# Substitutions in a minibinder against polyribonucleotide nucleotidyltransferase

The target was bacterial polyribonucleotide nucleotidyltransferase, an RNA-degrading enzyme, of which the sequence used may represent a single domain. The site comprised an isoleucine-rich helix, the loop following it, and neighboring strands and loops.

Target sequence: MRTFETDFGGKKLKVEIDRMAELANGAALVRLGQTAVLATAVISKKMREGIDFFPLVVDYEERFYAAGRIKGSRFMKREGRASDEAILTSRLIDRGIRPRFDQRSRNEVQIVATALSFDNENDPDIAALIATSIALSISNIPFEGPISSVRIARLNGKLAFNPTYEERNASDFEILISGTEERINMIERRRS

Starting 64-residue binder: MSPVERAEKGGIFYFLLKKVKRNLSEKEFKKFKKEAEGLTPEEFQNKMVDVRLKKLAEMLKSFQ

Structure prediction before any mutation:
């Protein structure tokens, strides 16, 4: 088990990494405040036949302790389905990382991001993106990372970087930008 | 055969080493190769991961 800390948008980011049983894979636990997300990245050794796209699977789930009562998602699963918000988060992660893979690859890559706690201040989606980037970056999986992200909101005519939930809720416009030092991978827009 | 040479010829560290080479200058990589001599597979993996995490930490720090 290795651990690292760094500054991220004026907050301390704590990272714990671990090797999977197969050395080609990776795992990272990221803490931003009290929000924690575990990401695992696995690549199939066998190529999938008969497909004409890169098989990338990203799952996101939440498994929070809520006042010592239950483990579960902030968003209730309905009939065994992931919540709409969990699906949106998994798509956000997918869009952030997909451009950094060789689109001709046919070895399936599977990402599982699990939010373990949420402090109602630090967004799990940012933590999940970073954890996924780290898990891929420390693995033998072909991935042209690392990537990072920043959220920008417009609040009272001014731009706020890495805004709180309160600032986001009060904003009339927000975007999330993900990329490398040289290229933007993704821009996600939301209207308030 | 050194760990770097073994990885360059393929195997479980091939792509991880390629990532490391992109993060290091030519001079830094020569030093990396010397420091990797005699390392176990676990120690070699950890050394490569250190390079990758340093790059990630620098990148995260530059985002505000």
């Amino acid at each position: 088990m290795r651990t690292f800390e760094t500054d991220f948008g004026g907050k301390k980011l704590k990272v714990e990494i671990d090797r999977m049983a197969e050395l080609a894979n990776g795992a990272a636990l990221v803490r931003l405040g009290q929000t924690a997300v575990l990401a695992t990245a696995v690549i199939s050794k066998k190529m999938r036949e008969g497909i004409d796209f890169f098989p990338l699977v990203v799952d996101y789930e939440e498994r929070f302790y809520a006042a010592g009562r239950i483990k579960g998602s902030r968003f209730m699963k309905r009939e065994g389905r992931a919540s709409d918000e969990a699906i949106l988060t998994s798509r956000l992660i997918d869009r952030g990382i997909r451009p950094r893979f060789d689109q001709r690859s046919r070895n399936e890559v599977q990402i599982v991001a699990t939010a373990l706690s949420f402090d109602n201040e630090n967004d799990p989606d940012i933590a999940a993106l970073i954890a996924t980037s780290i898990a891929l970056s420390i693995s033998n999986i072909p991935f042209e990372g690392p990537i990072s992200s920043v959220r920008i909101a417009r609040l009272n005519g001014k731009l706020a970087f890495n805004p709180t939930y309160e600032e986001r809720n009060a904003s009339d416009f927000e975007i999330l930008i993900s990329g490398t030092e040289e290229r933007i991978n993704m821009i996600e827009r939301r209207r308030s | 055969m050194s760990p770097v040479e073994r990885a360059e010829k393929g195997g479980i560290f091939y792509f991880l080493l390629k990532k490391v080479k992109r993060n290091l200058s030519e001079k830094e990589f020569k030093k990396f190769k010397k420091e990797a001599e005699g390392l176990t597979p676990e120690e070699f993996q950890n050394k490569m991961v250190d390079v990758r995490l340093k790059k990630l930490a620098e990148m995260l720090k530059s985002f505000q």

All structures and binding effects described here were computed, not measured. Each round made one substitution in the incumbent, the best design up to that point. Residues belong to the binder unless assigned to the target.

## 1. L16F

The L16F variant was predicted to bind the target worse and was set aside. In helix 2, L16 lay against target I138 and S139, with a backbone hydrogen bond to target N140. The variant could not be placed reliably, although an aromatic ring may have been too bulky for this space.

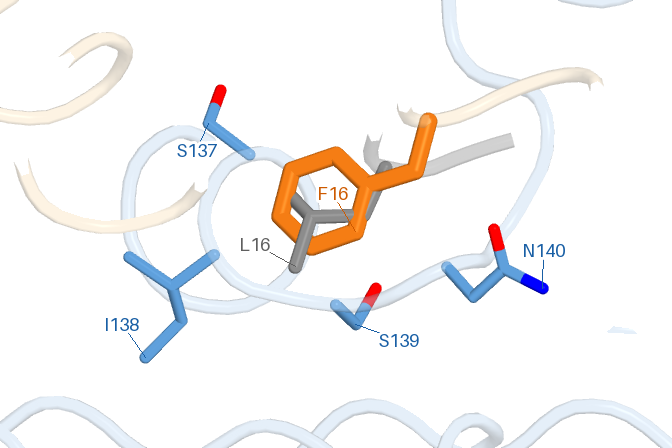
L16F beside target S137 to N140, with the old side chain gray, the new one orange and target residues blue. These views use one predicted model apiece and draw its polar contacts as dashes; the text goes by what most predictions agree on, which may be fewer bonds.

## 2. L16D

The predicted outcome of L16D was a loss of binding, so leucine stayed. Again no dependable complex emerged. Aspartate would put a charge beside the nonpolar target I138, and the two replacements together suggested a preference for a medium-sized aliphatic side chain.

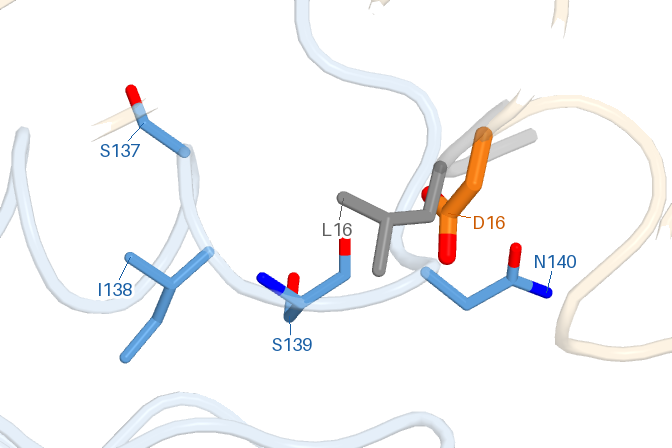
L16D superimposed on the incumbent's pose, with target S137 to N140.

## 3. F15L

Next to the incumbent, the F15L variant was predicted to bind worse and was dropped. F15, in helix 2, rested on target N140 and P142. The leucine variant's placement was uncertain, but aromatic rings stack well on proline, and leucine may have covered that surface less fully.

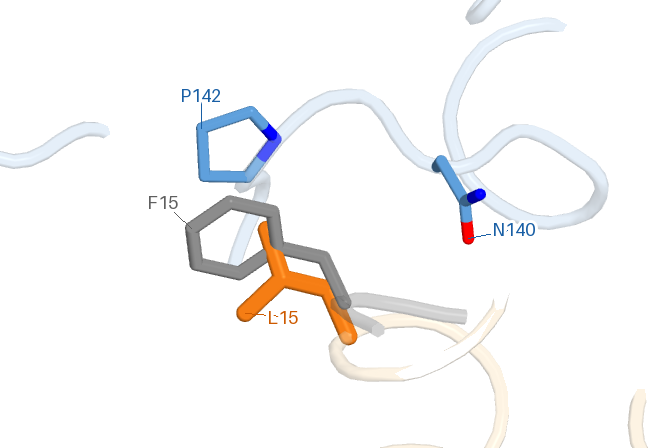
F15L with target N140 and P142.

## 4. G11A

Computed affinity following G11A was far lower, and glycine was retained. This loop residue only grazed target N140, and the variant had no reliable pose, so contacts did not explain the loss. The loop may need a backbone conformation that glycine adopts more easily.

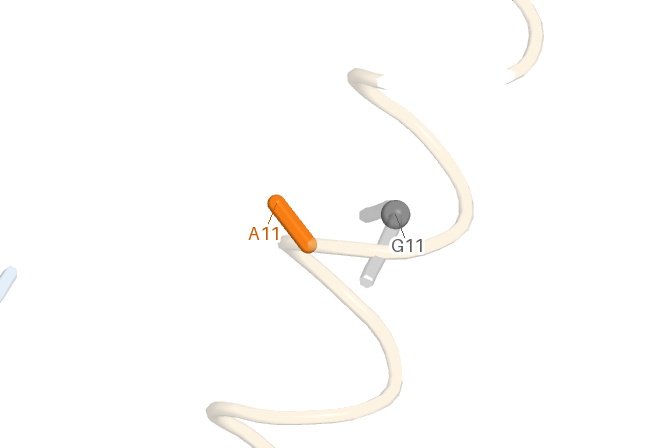
G11A superimposed on the incumbent's pose, with no target residue near enough to draw.

## 5. I12P

The I12P variant was predicted to bind better and became the incumbent. Like isoleucine, proline at this loop position touched target L23 and made a backbone hydrogen bond to target N140. Elsewhere, E42 lost its packing against target R19. With no contact added, the gain may have come from proline stiffening the loop ahead of helix 2.

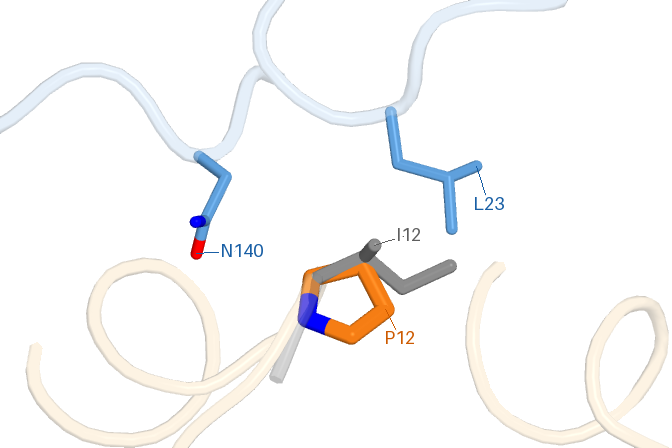
I12P with target L23 and N140.

## 6. Q45Y

Q45Y brought a predicted gain in binding and was carried forward. In helix 4, Q45 had leaned on target R19. Tyrosine kept that contact and added a hydrogen bond to the backbone of target I138, plausibly through its longer reach. Meanwhile, A57 lost contact with target F4, and Q64 exchanged a hydrogen bond to the target D7 backbone for one to target N162.

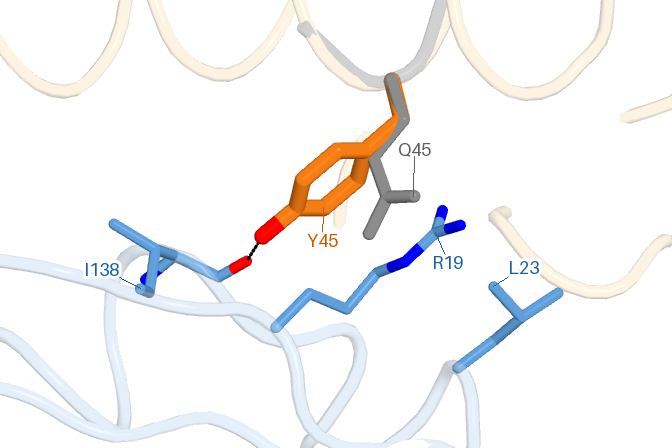
Q45Y with target R19, L23 and I138.

## 7. L60I

Compared with the incumbent, the L60I variant was modelled as binding better and replaced it. Both side chains, in helix 4, met target T6 and F8, but isoleucine reached target L13 and I134 in place of I130. Its branching may have fitted this largely nonpolar patch better. A57 regained target F4 and F63 gained target I177, while V49 lost target I138.

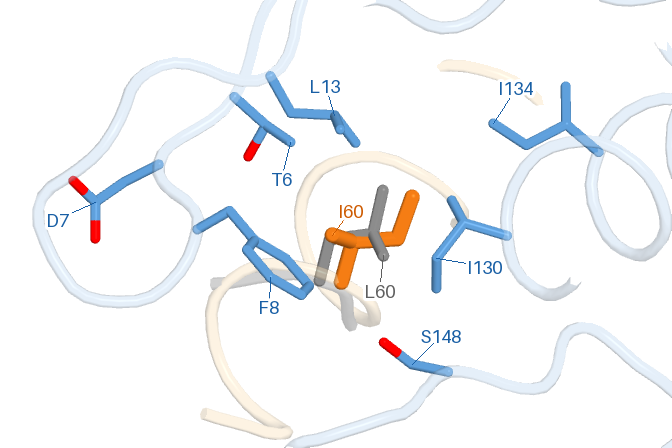
L60I among target T6, F8, L13, I130 and I134.

## 8. E42A

Predicted affinity after E42A was essentially unchanged, and the incumbent stood. E42, in helix 4, had formed a salt bridge with target R19 in the starting design but by now only brushed it. Alanine made no persistent contact, suggesting that the charge was dispensable.

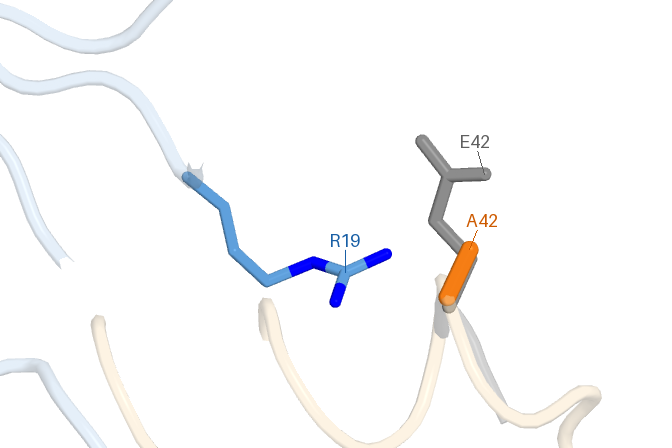
E42A with target R19.

## 9. L56K

The L56K variant was expected to bind far worse and was discarded. From helix 4, L56 had nestled against target I134, S137 and P146. No trustworthy pose was obtained with lysine, but the cost of partly burying a positive charge was a plausible cause.

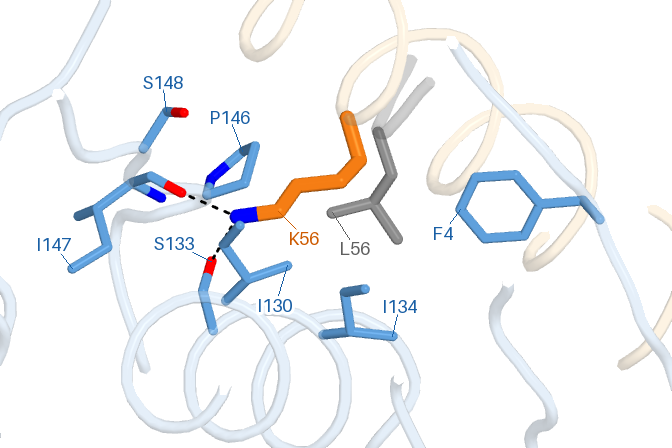
L56K among target I130, S133, I134, P146 and I147.

## 10. F63K

The computed outcome of F63K was a large loss of binding, so phenylalanine remained. Near the end of helix 4, F63 covered two target strands, S148 to V150 and I177 to T180. Lysine packed only against target S148 and hydrogen-bonded to the target T180 backbone, apparently a poor exchange for the broad ring. A57 and K61 also lost target contacts, although L16 gained one with target I138.

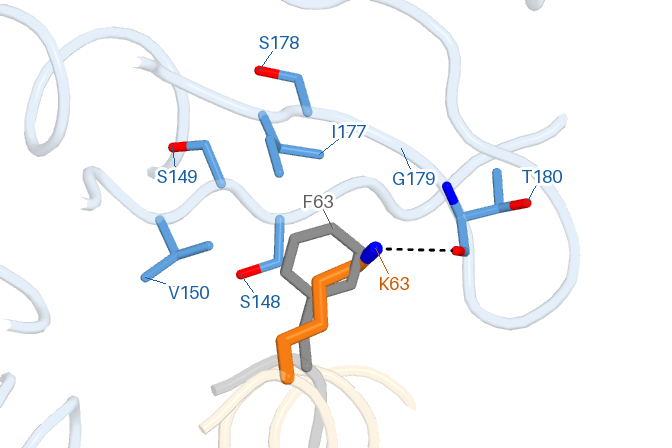
F63K with target S148 to V150 and I177 to T180.

## 11. Y45Q

Relative to the incumbent, the Y45Q variant was expected to bind about equally well, and tyrosine was kept. Glutamine gave up the contacts with target R19 and I138 and merely skimmed target M20. The advantage of tyrosine in round 6 was thus not evident with I60 present, a difference the contacts did not explain.

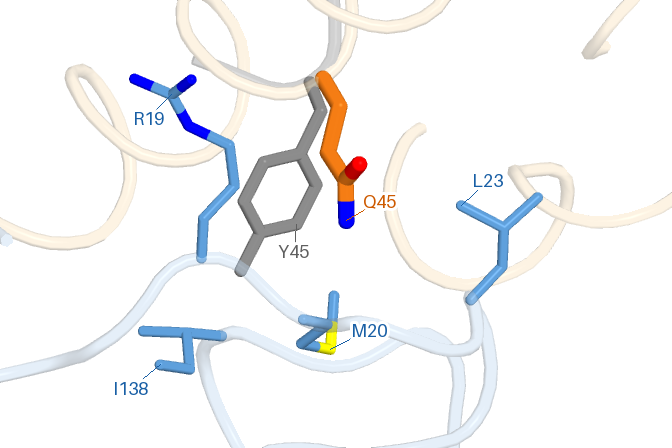
Y45Q with target R19, M20, L23 and I138.

## 12. P12I

Modelled affinity following P12I turned out far lower, and proline stayed. P12 had made a backbone hydrogen bond to target N140, whereas the isoleucine variant could not be positioned with confidence. The direction agreed with round 5 and again suggested a benefit from a restrained loop.

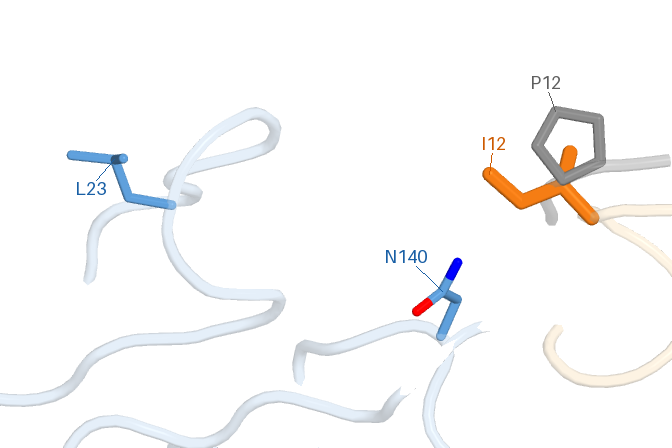
P12I with target L23 and N140.

## 13. L56Q

The L56Q variant was predicted to bind far better and became the incumbent. Glutamine preserved leucine's packing against target I134 and P146 while adding hydrogen bonds to target S133 and the target I147 backbone. A neutral amide can both donate and accept such bonds, which may explain why it suited a site where lysine did not. V49 and R52 also gained target contacts, while L53, A57 and I60 lost some.

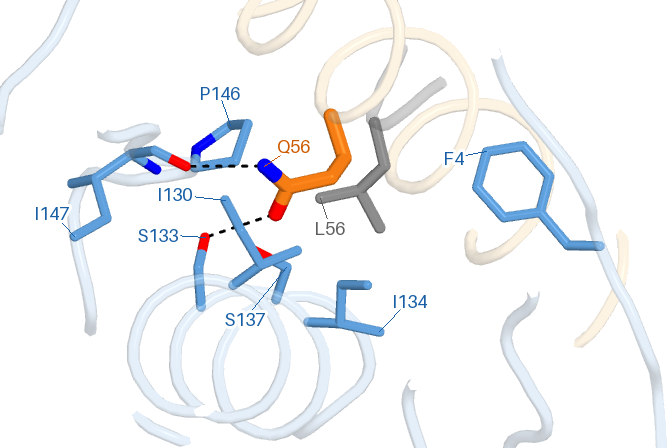
L56Q among target S133, I134, S137, P146 and I147.

## 14. Y45W

Y45W produced no real change in predicted binding and was not adopted. Tryptophan kept the contact with target R19 and the bond to the target I138 backbone, and added packing against target D18 and I138. L16 gained contact with target I138, but R22 lost its salt bridge to target E144. The larger ring seemed to offer no net benefit.

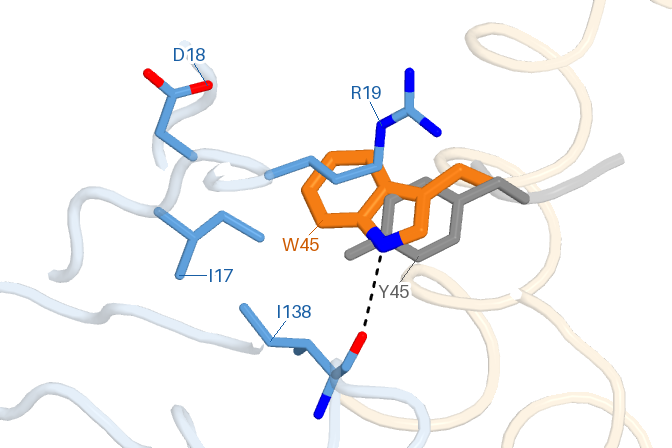
Y45W with target I17, D18, R19 and I138.

## 15. K55L

Next to the incumbent, the K55L variant was predicted to bind about as well, and lysine was retained. Both residues, in helix 4, lay against target P146, but leucine could not form the salt bridge to target E181. That ion pair may have contributed little, as is common near solvent.

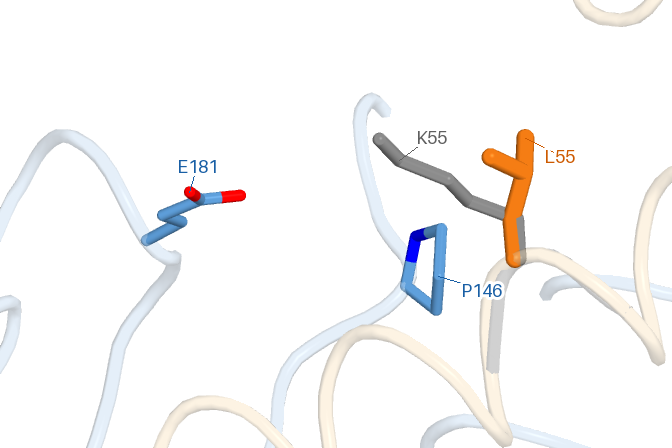
K55L with target P146 and E181.

## 16. F13H

Expected affinity after F13H was about the same, leaving the incumbent in place. F13, in helix 2, made only glancing contact with target R19, L23 and N140, and histidine was similarly peripheral. K19 traded its hydrogen bonds to the target backbone for a salt bridge with target E144, and R52 gained a bond to the target F143 backbone, changes that may have offset one another.

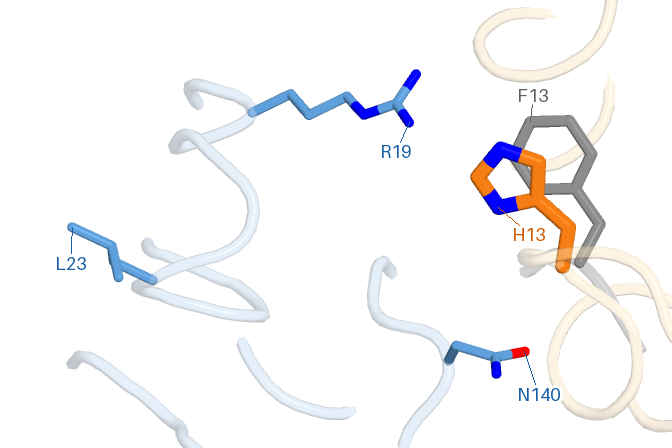
F13H with target R19, L23 and N140.

## Final design and target preferences

The best design, from round 13, carried I12P/Q45Y/L56Q/L60I and was predicted to bind far better than the starting design, with a confidently modelled interface.

Final sequence: MSPVERAEKGGPFYFLLKKVKRNLSEKEFKKFKKEAEGLTPEEFYNKMVDVRLKKQAEMIKSFQ

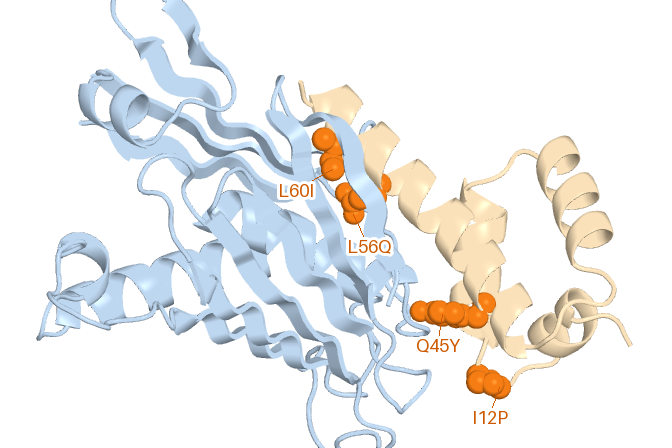
The final complex, with the target pale blue, the binder pale orange and the I12P/Q45Y/L56Q/L60I side chains as orange spheres.

The predictions favored a binder anchored in two regions. In the first, a loop and helix 2 presented backbone hydrogen bonds to target N140. This region did best with glycine at 11, proline at 12, an aromatic ring at 15 against target P142, and leucine rather than phenylalanine or aspartate at 16.

In the second, along helix 4, the predictions favored a neutral amide at 56 to reach target S133 and I147, isoleucine at 60 against target F8, and phenylalanine at 63 across the target strands. Tyrosine and tryptophan were comparable at 45, although the advantage over glutamine depended on the background, and positions 13, 42 and 55 tolerated the replacements tried. The changes most to be avoided, judged by predicted binding, were replacing G11 or P12 and placing lysine at 56 or 63.